# Substitutions in a minibinder against a Colwellia maritima enoyl-CoA hydratase/isomerase family protein

The target is an enoyl-CoA hydratase/isomerase family protein from Colwellia maritima.

Target sequence: MTPTQILVYSPVLGGAAILPKLVPVNVAKYLLFTGKSLPASEMKQYGLVNEIVEHEQLYSRVQELCDDLAEKSPLVLQRMKKIANQAQDQTRQSALDSELLELREHFLSADIQEGLAAFSEKRKPVFIGN

Starting binder: PSRLERLAEELARRLERRFRVNAAPDIRPLDPDGDGRVVITFGINVDPADPDPDDPLFEIAFVPDTRAEAEAILEEEIAQV

Folding the sequences together gives this model.
């Protein structure tokens, strides 16, 4: 048993409740009412995926993303992911307050101290995720 | 789990070993009528301390024309490690 229409938009019976959070509401209604599938190009257009690649480029694109992200503090990436995820269900001001709290905690981290030291020493920082 | 799901999982494990990432494959039917078209995504996390497959940093996808093409593509990518 494969309820394809439910699986396309949600793994649960909340397709009508969830899809409007993922795409503009009129797009969500159109897809729900017509049962149509979303073309792959529109998935990127609505931000359901970040990139659509040809299979020959999968490894090289993953490598490029990993290289770019490896130059960042893992702690910064974790904090930004938490802030962005929480913001989806917050008022603008509440989201900004949460970001300020995360920034305050980051200023206590070893990675912020390494970043400051590397800058003053004119060298590349080595972040450890603390 | 279907053969396509197992192939996507194997490719994800190879990506994880090759690039030191967490990779979460997801295969969703594209059409409700079950014509075999799918979207194959890989959710990528590069923070080993936060390897949450339900909350990736990036989603990369491809959309093969048929299920048979999807399986052939995944087999080819797996072989290339």
């Amino acid at each position: 048993m494969t309820p394809t229409q439910i699986l396309v938009y949600s793994p649960v019976l909340g397709g009508a409740a969830i899809l409007p959070k993922l795409v503009p509401v009129n797009v969500a209604k159109y897809l729900l009412f017509t049962g149509k599938s979303l073309p792959a190009s529109e998935m990127k257009q609505y931000g359901l995926v970040n990139e659509i690649v040809e299979h020959e480029q999968l490894y090289s694109r993953v490598q490029e993303l990993c290289d770019d992200l490896a130059e960042k503090s893992p702690l910064v990436l974790q904090r930004m992911k938490k802030i962005a995820n929480q913001a989806q269900d917050q008022t603008r001001q509440s989201a900004l307050d949460s970001e300020l709290l995360e920034l305050r905690e980051h200023f206590l981290s070893a990675d912020i101290q390494e970043g400051l030291a590397a800058f003053s020493e004119k060298r590349k920082p080595v972040f450890i995720g603390n | 789990p279907s053969r396509l799901e197992r192939l996507a999982e194997e490719l994800a494990r190879r990506l994880e070993r090759r690039f030191r990432v967490n990779a979460a494959p997801d295969i969703r039917p594209l059409d409700p009528d079950g014509d075999g078209r799918v979207v194959i995504t890989f959710g990528i996390n590069v923070d080993p301390a936060d390897p949450d497959p339900d909350d990736p940093l990036f989603e990369i996808a491809f959309v093969p024309d048929t299920r048979a093409e999807a399986e052939a593509i995944l087999e080819e990518e797996i072989a290339q490690v």

All structures and binding effects described here come from computer prediction, not from laboratory measurement.

## The third strand and first helix

Round 1 makes E59A in the binder's third strand and is predicted to strengthen binding. Alanine gives up the glutamate's contact with target V49 but keeps the backbone hydrogen bonds to target N50 and E51, while binder L11 reaches target Y59. A small side chain may fit more easily beside these paired strands. This variant becomes the parent sequence.

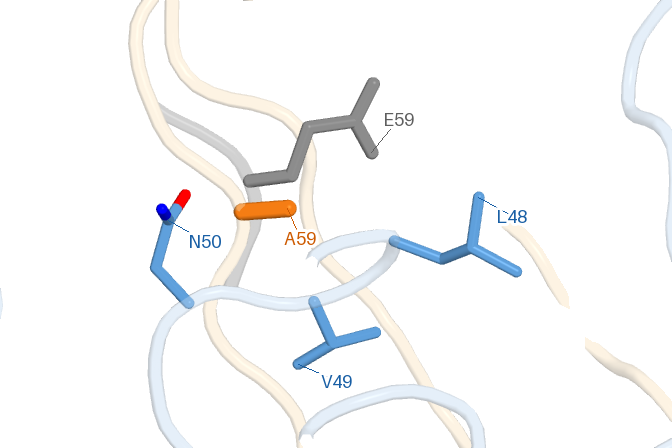
E59A beside target L48, V49 and N50, with the old side chain gray, the new one orange and target residues blue. Only one of the repeated predictions is pictured each time, with dashes for its possible hydrogen bonds; only those that persist from model to model count as bonds in the text.

Round 2 combines A59I with E77M in the second helix and is expected to reduce affinity. The binder shifts, and I59 pairs with target Y9 instead of N50 and E51. M77 trades hydrogen bonds to target H55 and Y59 for contact with L58. Either substitution could drive the move, and neither is kept.

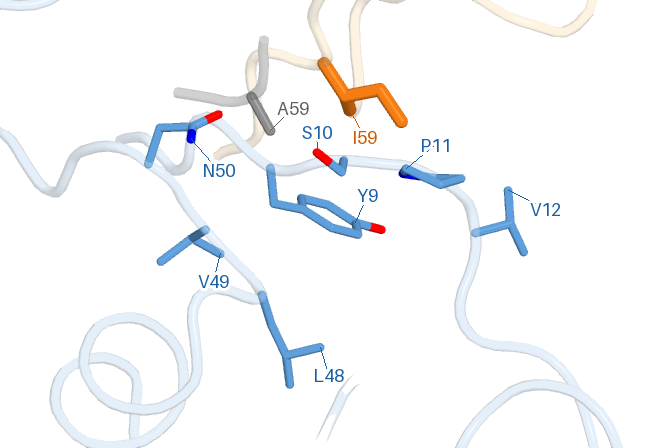
A59I with target Y9 to V12 and L48 to N50.

In round 3, L15K in the first helix and F19E just after it are predicted to weaken binding greatly, leaving no reliable placement for the binder. Both original residues touch target Y59, and F19 also covers V62, Q63 and C66. Charges probably suit this largely nonpolar helical face poorly.

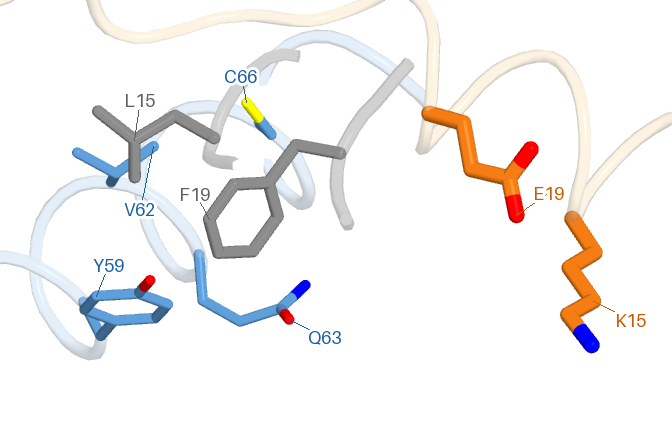
L15K and F19E laid onto the earlier pose, near target Y59, V62, Q63 and C66.

## The loops and neighbouring strands

Round 4 brings two loop substitutions, R37P and D47L, which are expected to enhance affinity and are carried forward. Neither new residue holds a steady contact, and D47's hydrogen bond to target Q78 disappears. Elsewhere, binder V39, N45 and V46 engage target M43, K81 and L65 respectively, so the benefit may be indirect.

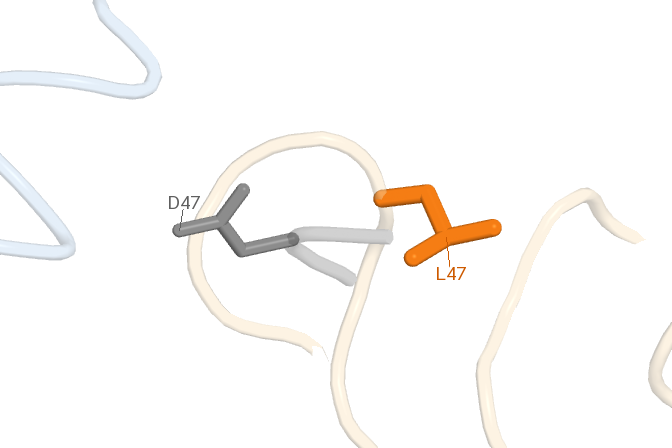
D47L with the old binder laid onto the new pose, and no target residue near enough to draw.

R28F in the first strand and P56N in a loop, tried in round 5, are predicted to be harmless. Position 28 moves from target Y9 to M43, and position 56 loses a faint contact with target K81. With no net gain, the parent sequence stays.

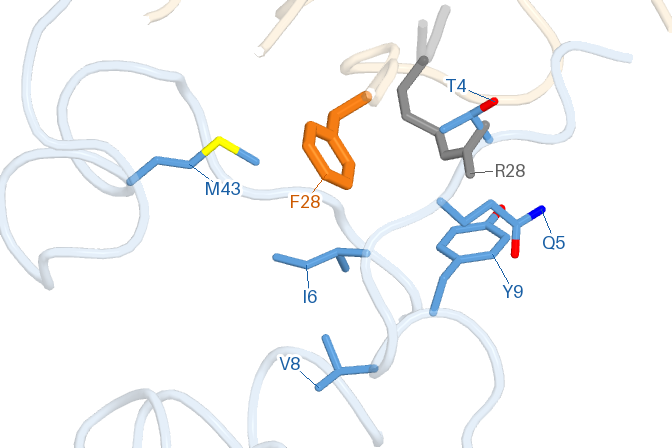
R28F among target T4, Q5, I6, V8, Y9 and M43.

Round 6 pairs L30A in a loop with F62M in the third strand and is predicted to be helpful. L30 only grazes target S37, so alanine sacrifices little. F62 rests against target H55, whereas M62 also reaches V53 and L58, perhaps because methionine can bend to follow the surface. Both are kept, though their contributions cannot be separated.

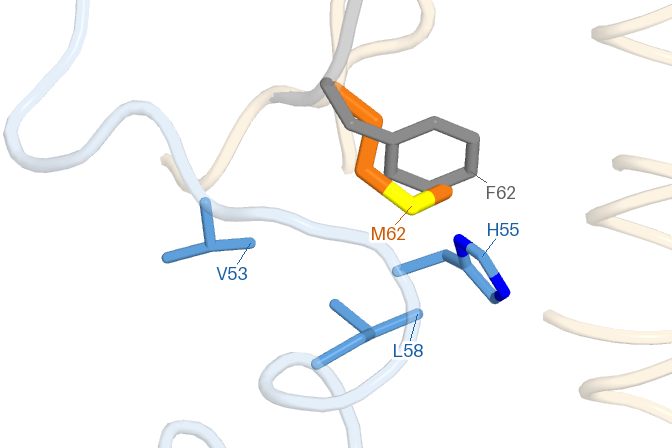
F62M next to target V53, H55 and L58.

Round 7, F42E in the second strand plus E77L, is expected to reduce affinity sharply. No dependable complex emerges. In the parent sequence, F42 lightly touches target L58 and E77 lies against target H55. A carboxylate near leucine could be costly, but the change at 77 may matter too.

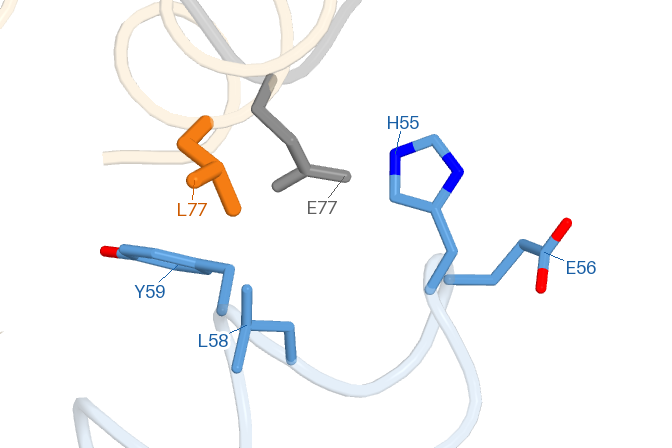
E77L near target H55, E56, L58 and Y59.

## Along the pairing strand

In round 8, F58Y and M62L are predicted to leave binding about the same. Tyrosine retains the ring's contacts with target N50, E51 and L65 and adds a hydrogen bond to E51, while L62 loses target L58. The gain and loss may cancel, and the pair is set aside.

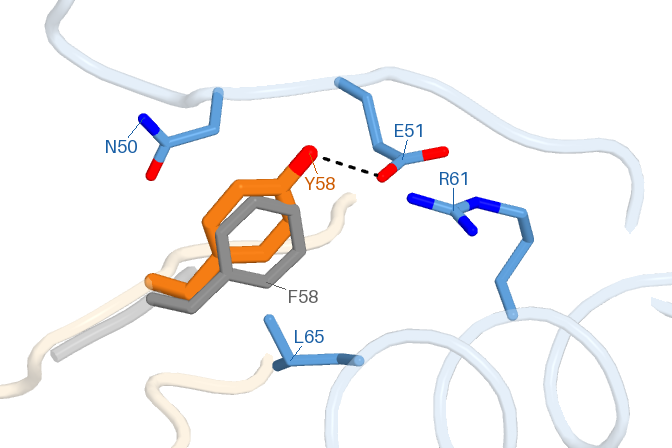
F58Y with target N50, E51, R61 and L65.

Round 9 places L57D at the start of the third strand and V63L just past its end, and is predicted to be very harmful. Beforehand, L57 leans on target K81 and V63 skims target A40 and I52. The variant cannot be placed with confidence, so contacts offer no explanation.

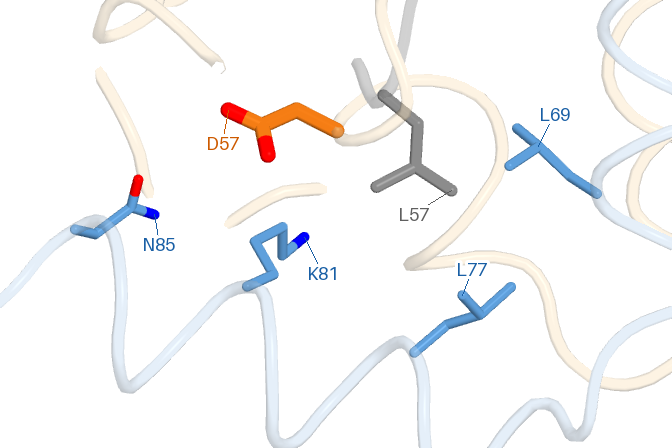
L57D near target L69, L77, K81 and N85.

Round 10 tries L57D with the reversion L47D and is predicted to strengthen binding. D57 adds a salt bridge to the contact with target K81, and D47 again meets target Q78. The binder also shifts, with its L15 taking over target V62 and Q63 from F19. Both substitutions enter the parent sequence. Since aspartate is acceptable at 57 here, round 9 probably reflects V63L or the leucine then at 47.

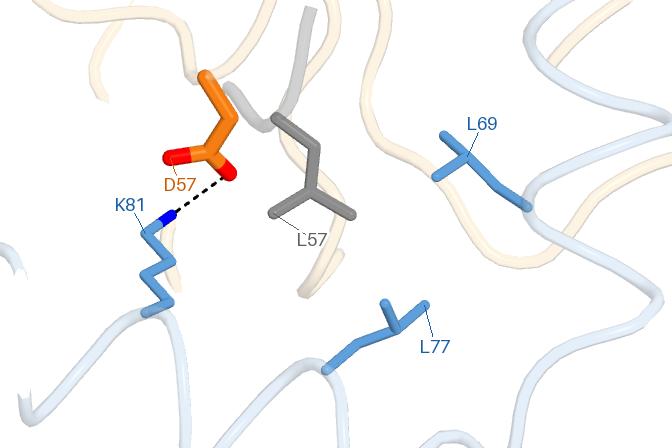
L57D beside target L69, L77 and K81.

## Facing the target helix around Y59

Round 11 tests L15M with I40T in the second strand, and affinity is expected to fall steeply. L15 covers target Y59, V62 and Q63, but M15 only brushes Q63 in a shifted pose. T40 loses isoleucine's contact with target L58. Both changes plausibly loosen the nonpolar packing on this helix.

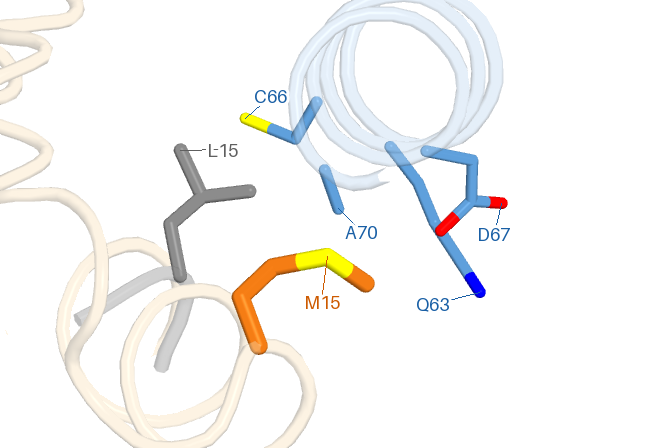
L15M with the old binder laid onto the new pose, near target Q63, C66, D67 and A70.

The loop substitution V46I and the strand substitution F58K in round 12 are predicted to weaken binding severely. K58 forms a salt bridge with target E51, but loses L69 and sits near the like charge of R61. I46 exchanges target L77 for L65 as the binder moves. The new ion pair apparently cannot offset the repulsion and rearranged packing.

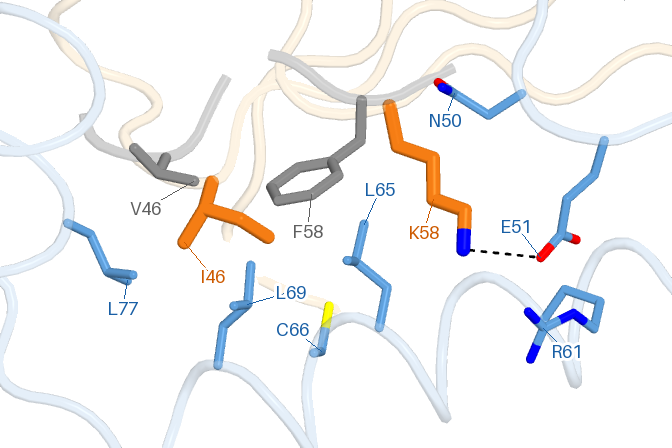
F58K and V46I among target N50, E51, R61, L65, L69 and L77.

Round 13 combines L15K and F58R, which are predicted to be highly harmful. The model finds no convincing arrangement. L15 normally sits on target Y59, V62 and Q63, and F58 on target L65 and L69, so both charges would land where shedding water is probably expensive.

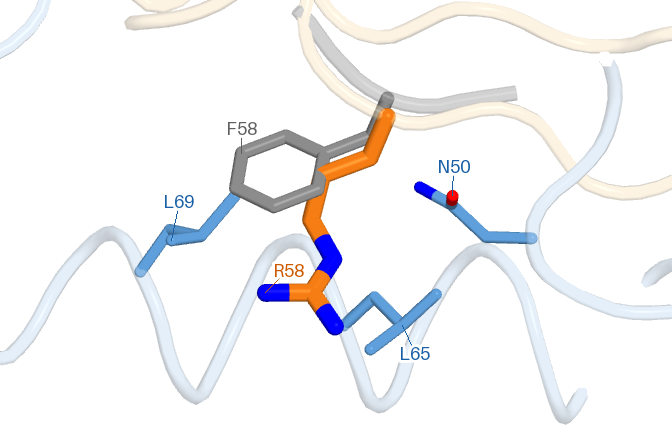
F58R beside target N50, L65 and L69.

In round 14, R20I in a loop and I44V in the second strand are expected to reduce affinity greatly. R20's marginal contact with target P74 vanishes. I44 spans target V62 and C66, whereas the shorter valine scarcely reaches C66. The pose changes and binder R18 loses its salt bridge to target D67, suggesting that the cost spreads beyond the substituted sites.

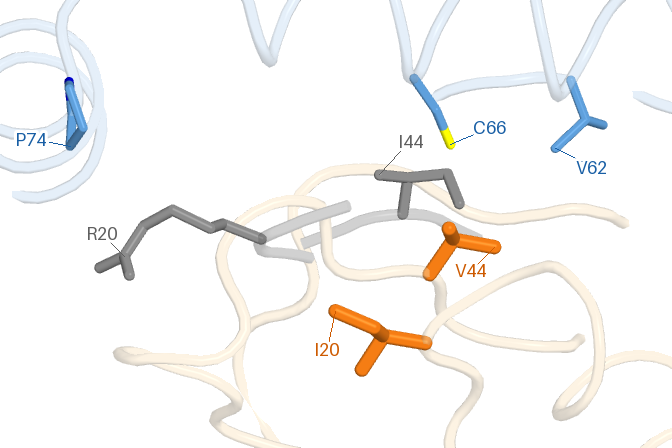
I44V and R20I with target V62, C66 and P74.

Round 15 makes E77S alone and is predicted to weaken binding. Glutamate lies against target Y59; with serine, that packing gives way to a hydrogen bond involving the backbone. The binder shifts and its L15 leaves target V62 and Q63. The longer side chain may help hold the orientation, although length alone does not rescue the earlier E77M pair.

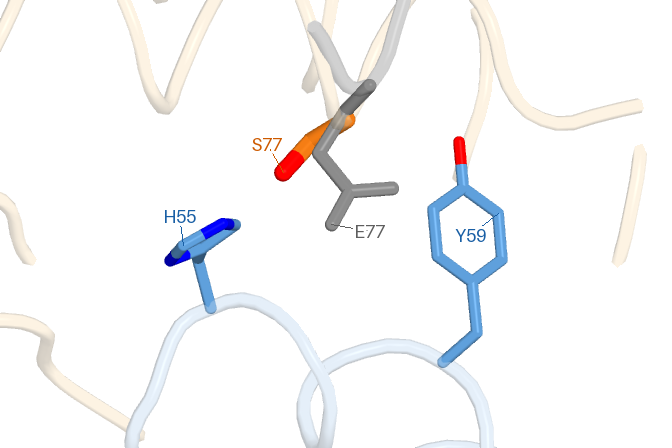
E77S with the old binder laid onto the new pose, near target H55 and Y59.

## The strand junction and the loop near target K81

A61D, in the third strand, is predicted in round 16 to be very harmful. The backbone hydrogen bonds to target E51 and V53 survive, but aspartate now presses against V49 and I52, and binder F42 loses target Y59. The likely penalty is burying a charge against nonpolar side chains.

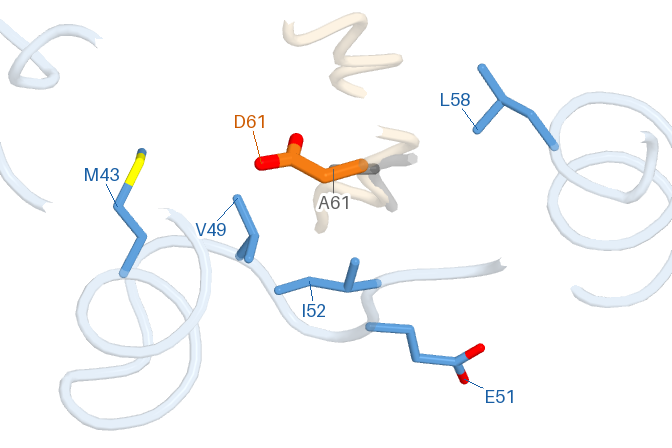
A61D among target M43, V49, E51, I52 and L58.

Round 17 trims the adjacent residue with I60V, which is predicted to be harmless but brings no gain and is not kept. Valine retains target E51, V53, L58 and V62 while losing R61 and L65, so those two contacts seem dispensable.

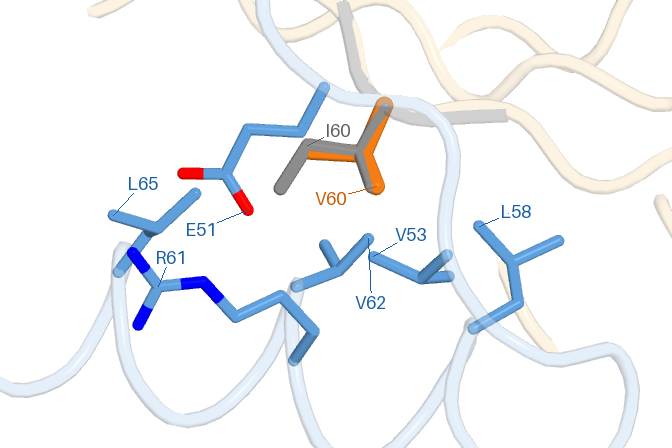
I60V with target E51, V53, L58, R61, V62 and L65.

Round 18 joins R28V to A59N, and a large drop in affinity is expected. V28 touches target Y9 but lacks arginine's hydrogen bond to the backbone of target L7. N59 still pairs with the target strand, yet loses target V49 as the binder shifts. This fits a preference for a small residue at 59 without isolating it.

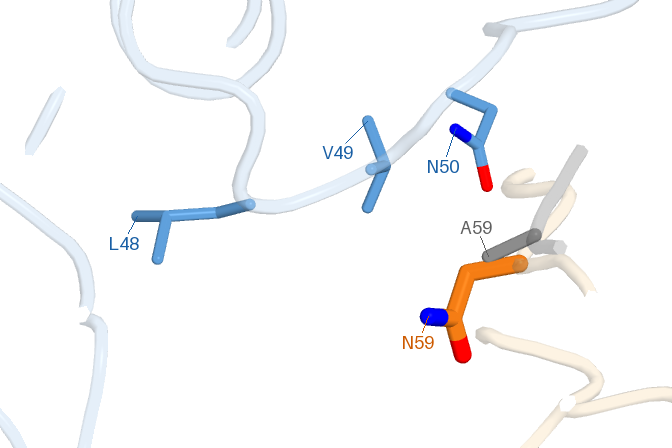
A59N beside target L48, V49 and N50.

In round 19, the loop substitution D50E is predicted to weaken binding. Either acid makes only glancing contact with target K81, so local contacts do not explain the result. Farther away, binder L11 and L15 cede target Y59 to R18 and F19.

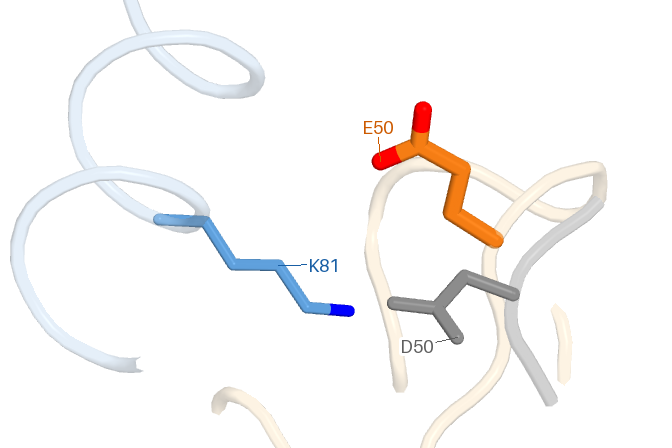
D50E near target K81.

## The whole interface

The best design is the parent sequence from round 10, carrying L30A, R37P, L57D, E59A and F62M. It is predicted to bind far more strongly than the start, with a confidently modelled interface.

Final binder: PSRLERLAEELARRLERRFRVNAAPDIRPADPDGDGPVVITFGINVDPADPDPDDPDFAIAMVPDTRAEAEAILEEEIAQV

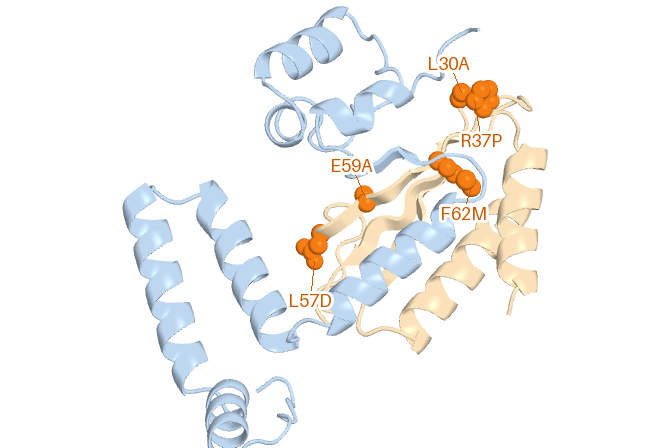
The final complex, with the target pale blue, the binder pale orange and side chains that differ from the start as orange spheres.

The predictions favor a binder strand that pairs with target N50, E51 and V53 through the backbone of positions 59 and 61, with alanine at both. Around these, they favor an aromatic ring at 58, isoleucine or valine at 60, and an aliphatic residue such as methionine at 62.

The target helix from L58 to L69 is best covered by nonpolar side chains, here binder L11, L15, F19, I40, F42, I44 and V46, although that evidence comes mostly from paired substitutions and modelled contacts. Polar residues suit the rim: binder D57 and N45 at target K81, R18 at target D67, and E77 against target Y59.

The predictions argue against charges at binder 15, 19, 42, 58 and, most directly, 61, and against shortening E77 to serine or lengthening D50. Even conservative substitutions deserve caution when they move the binder's first helix away from target Y59.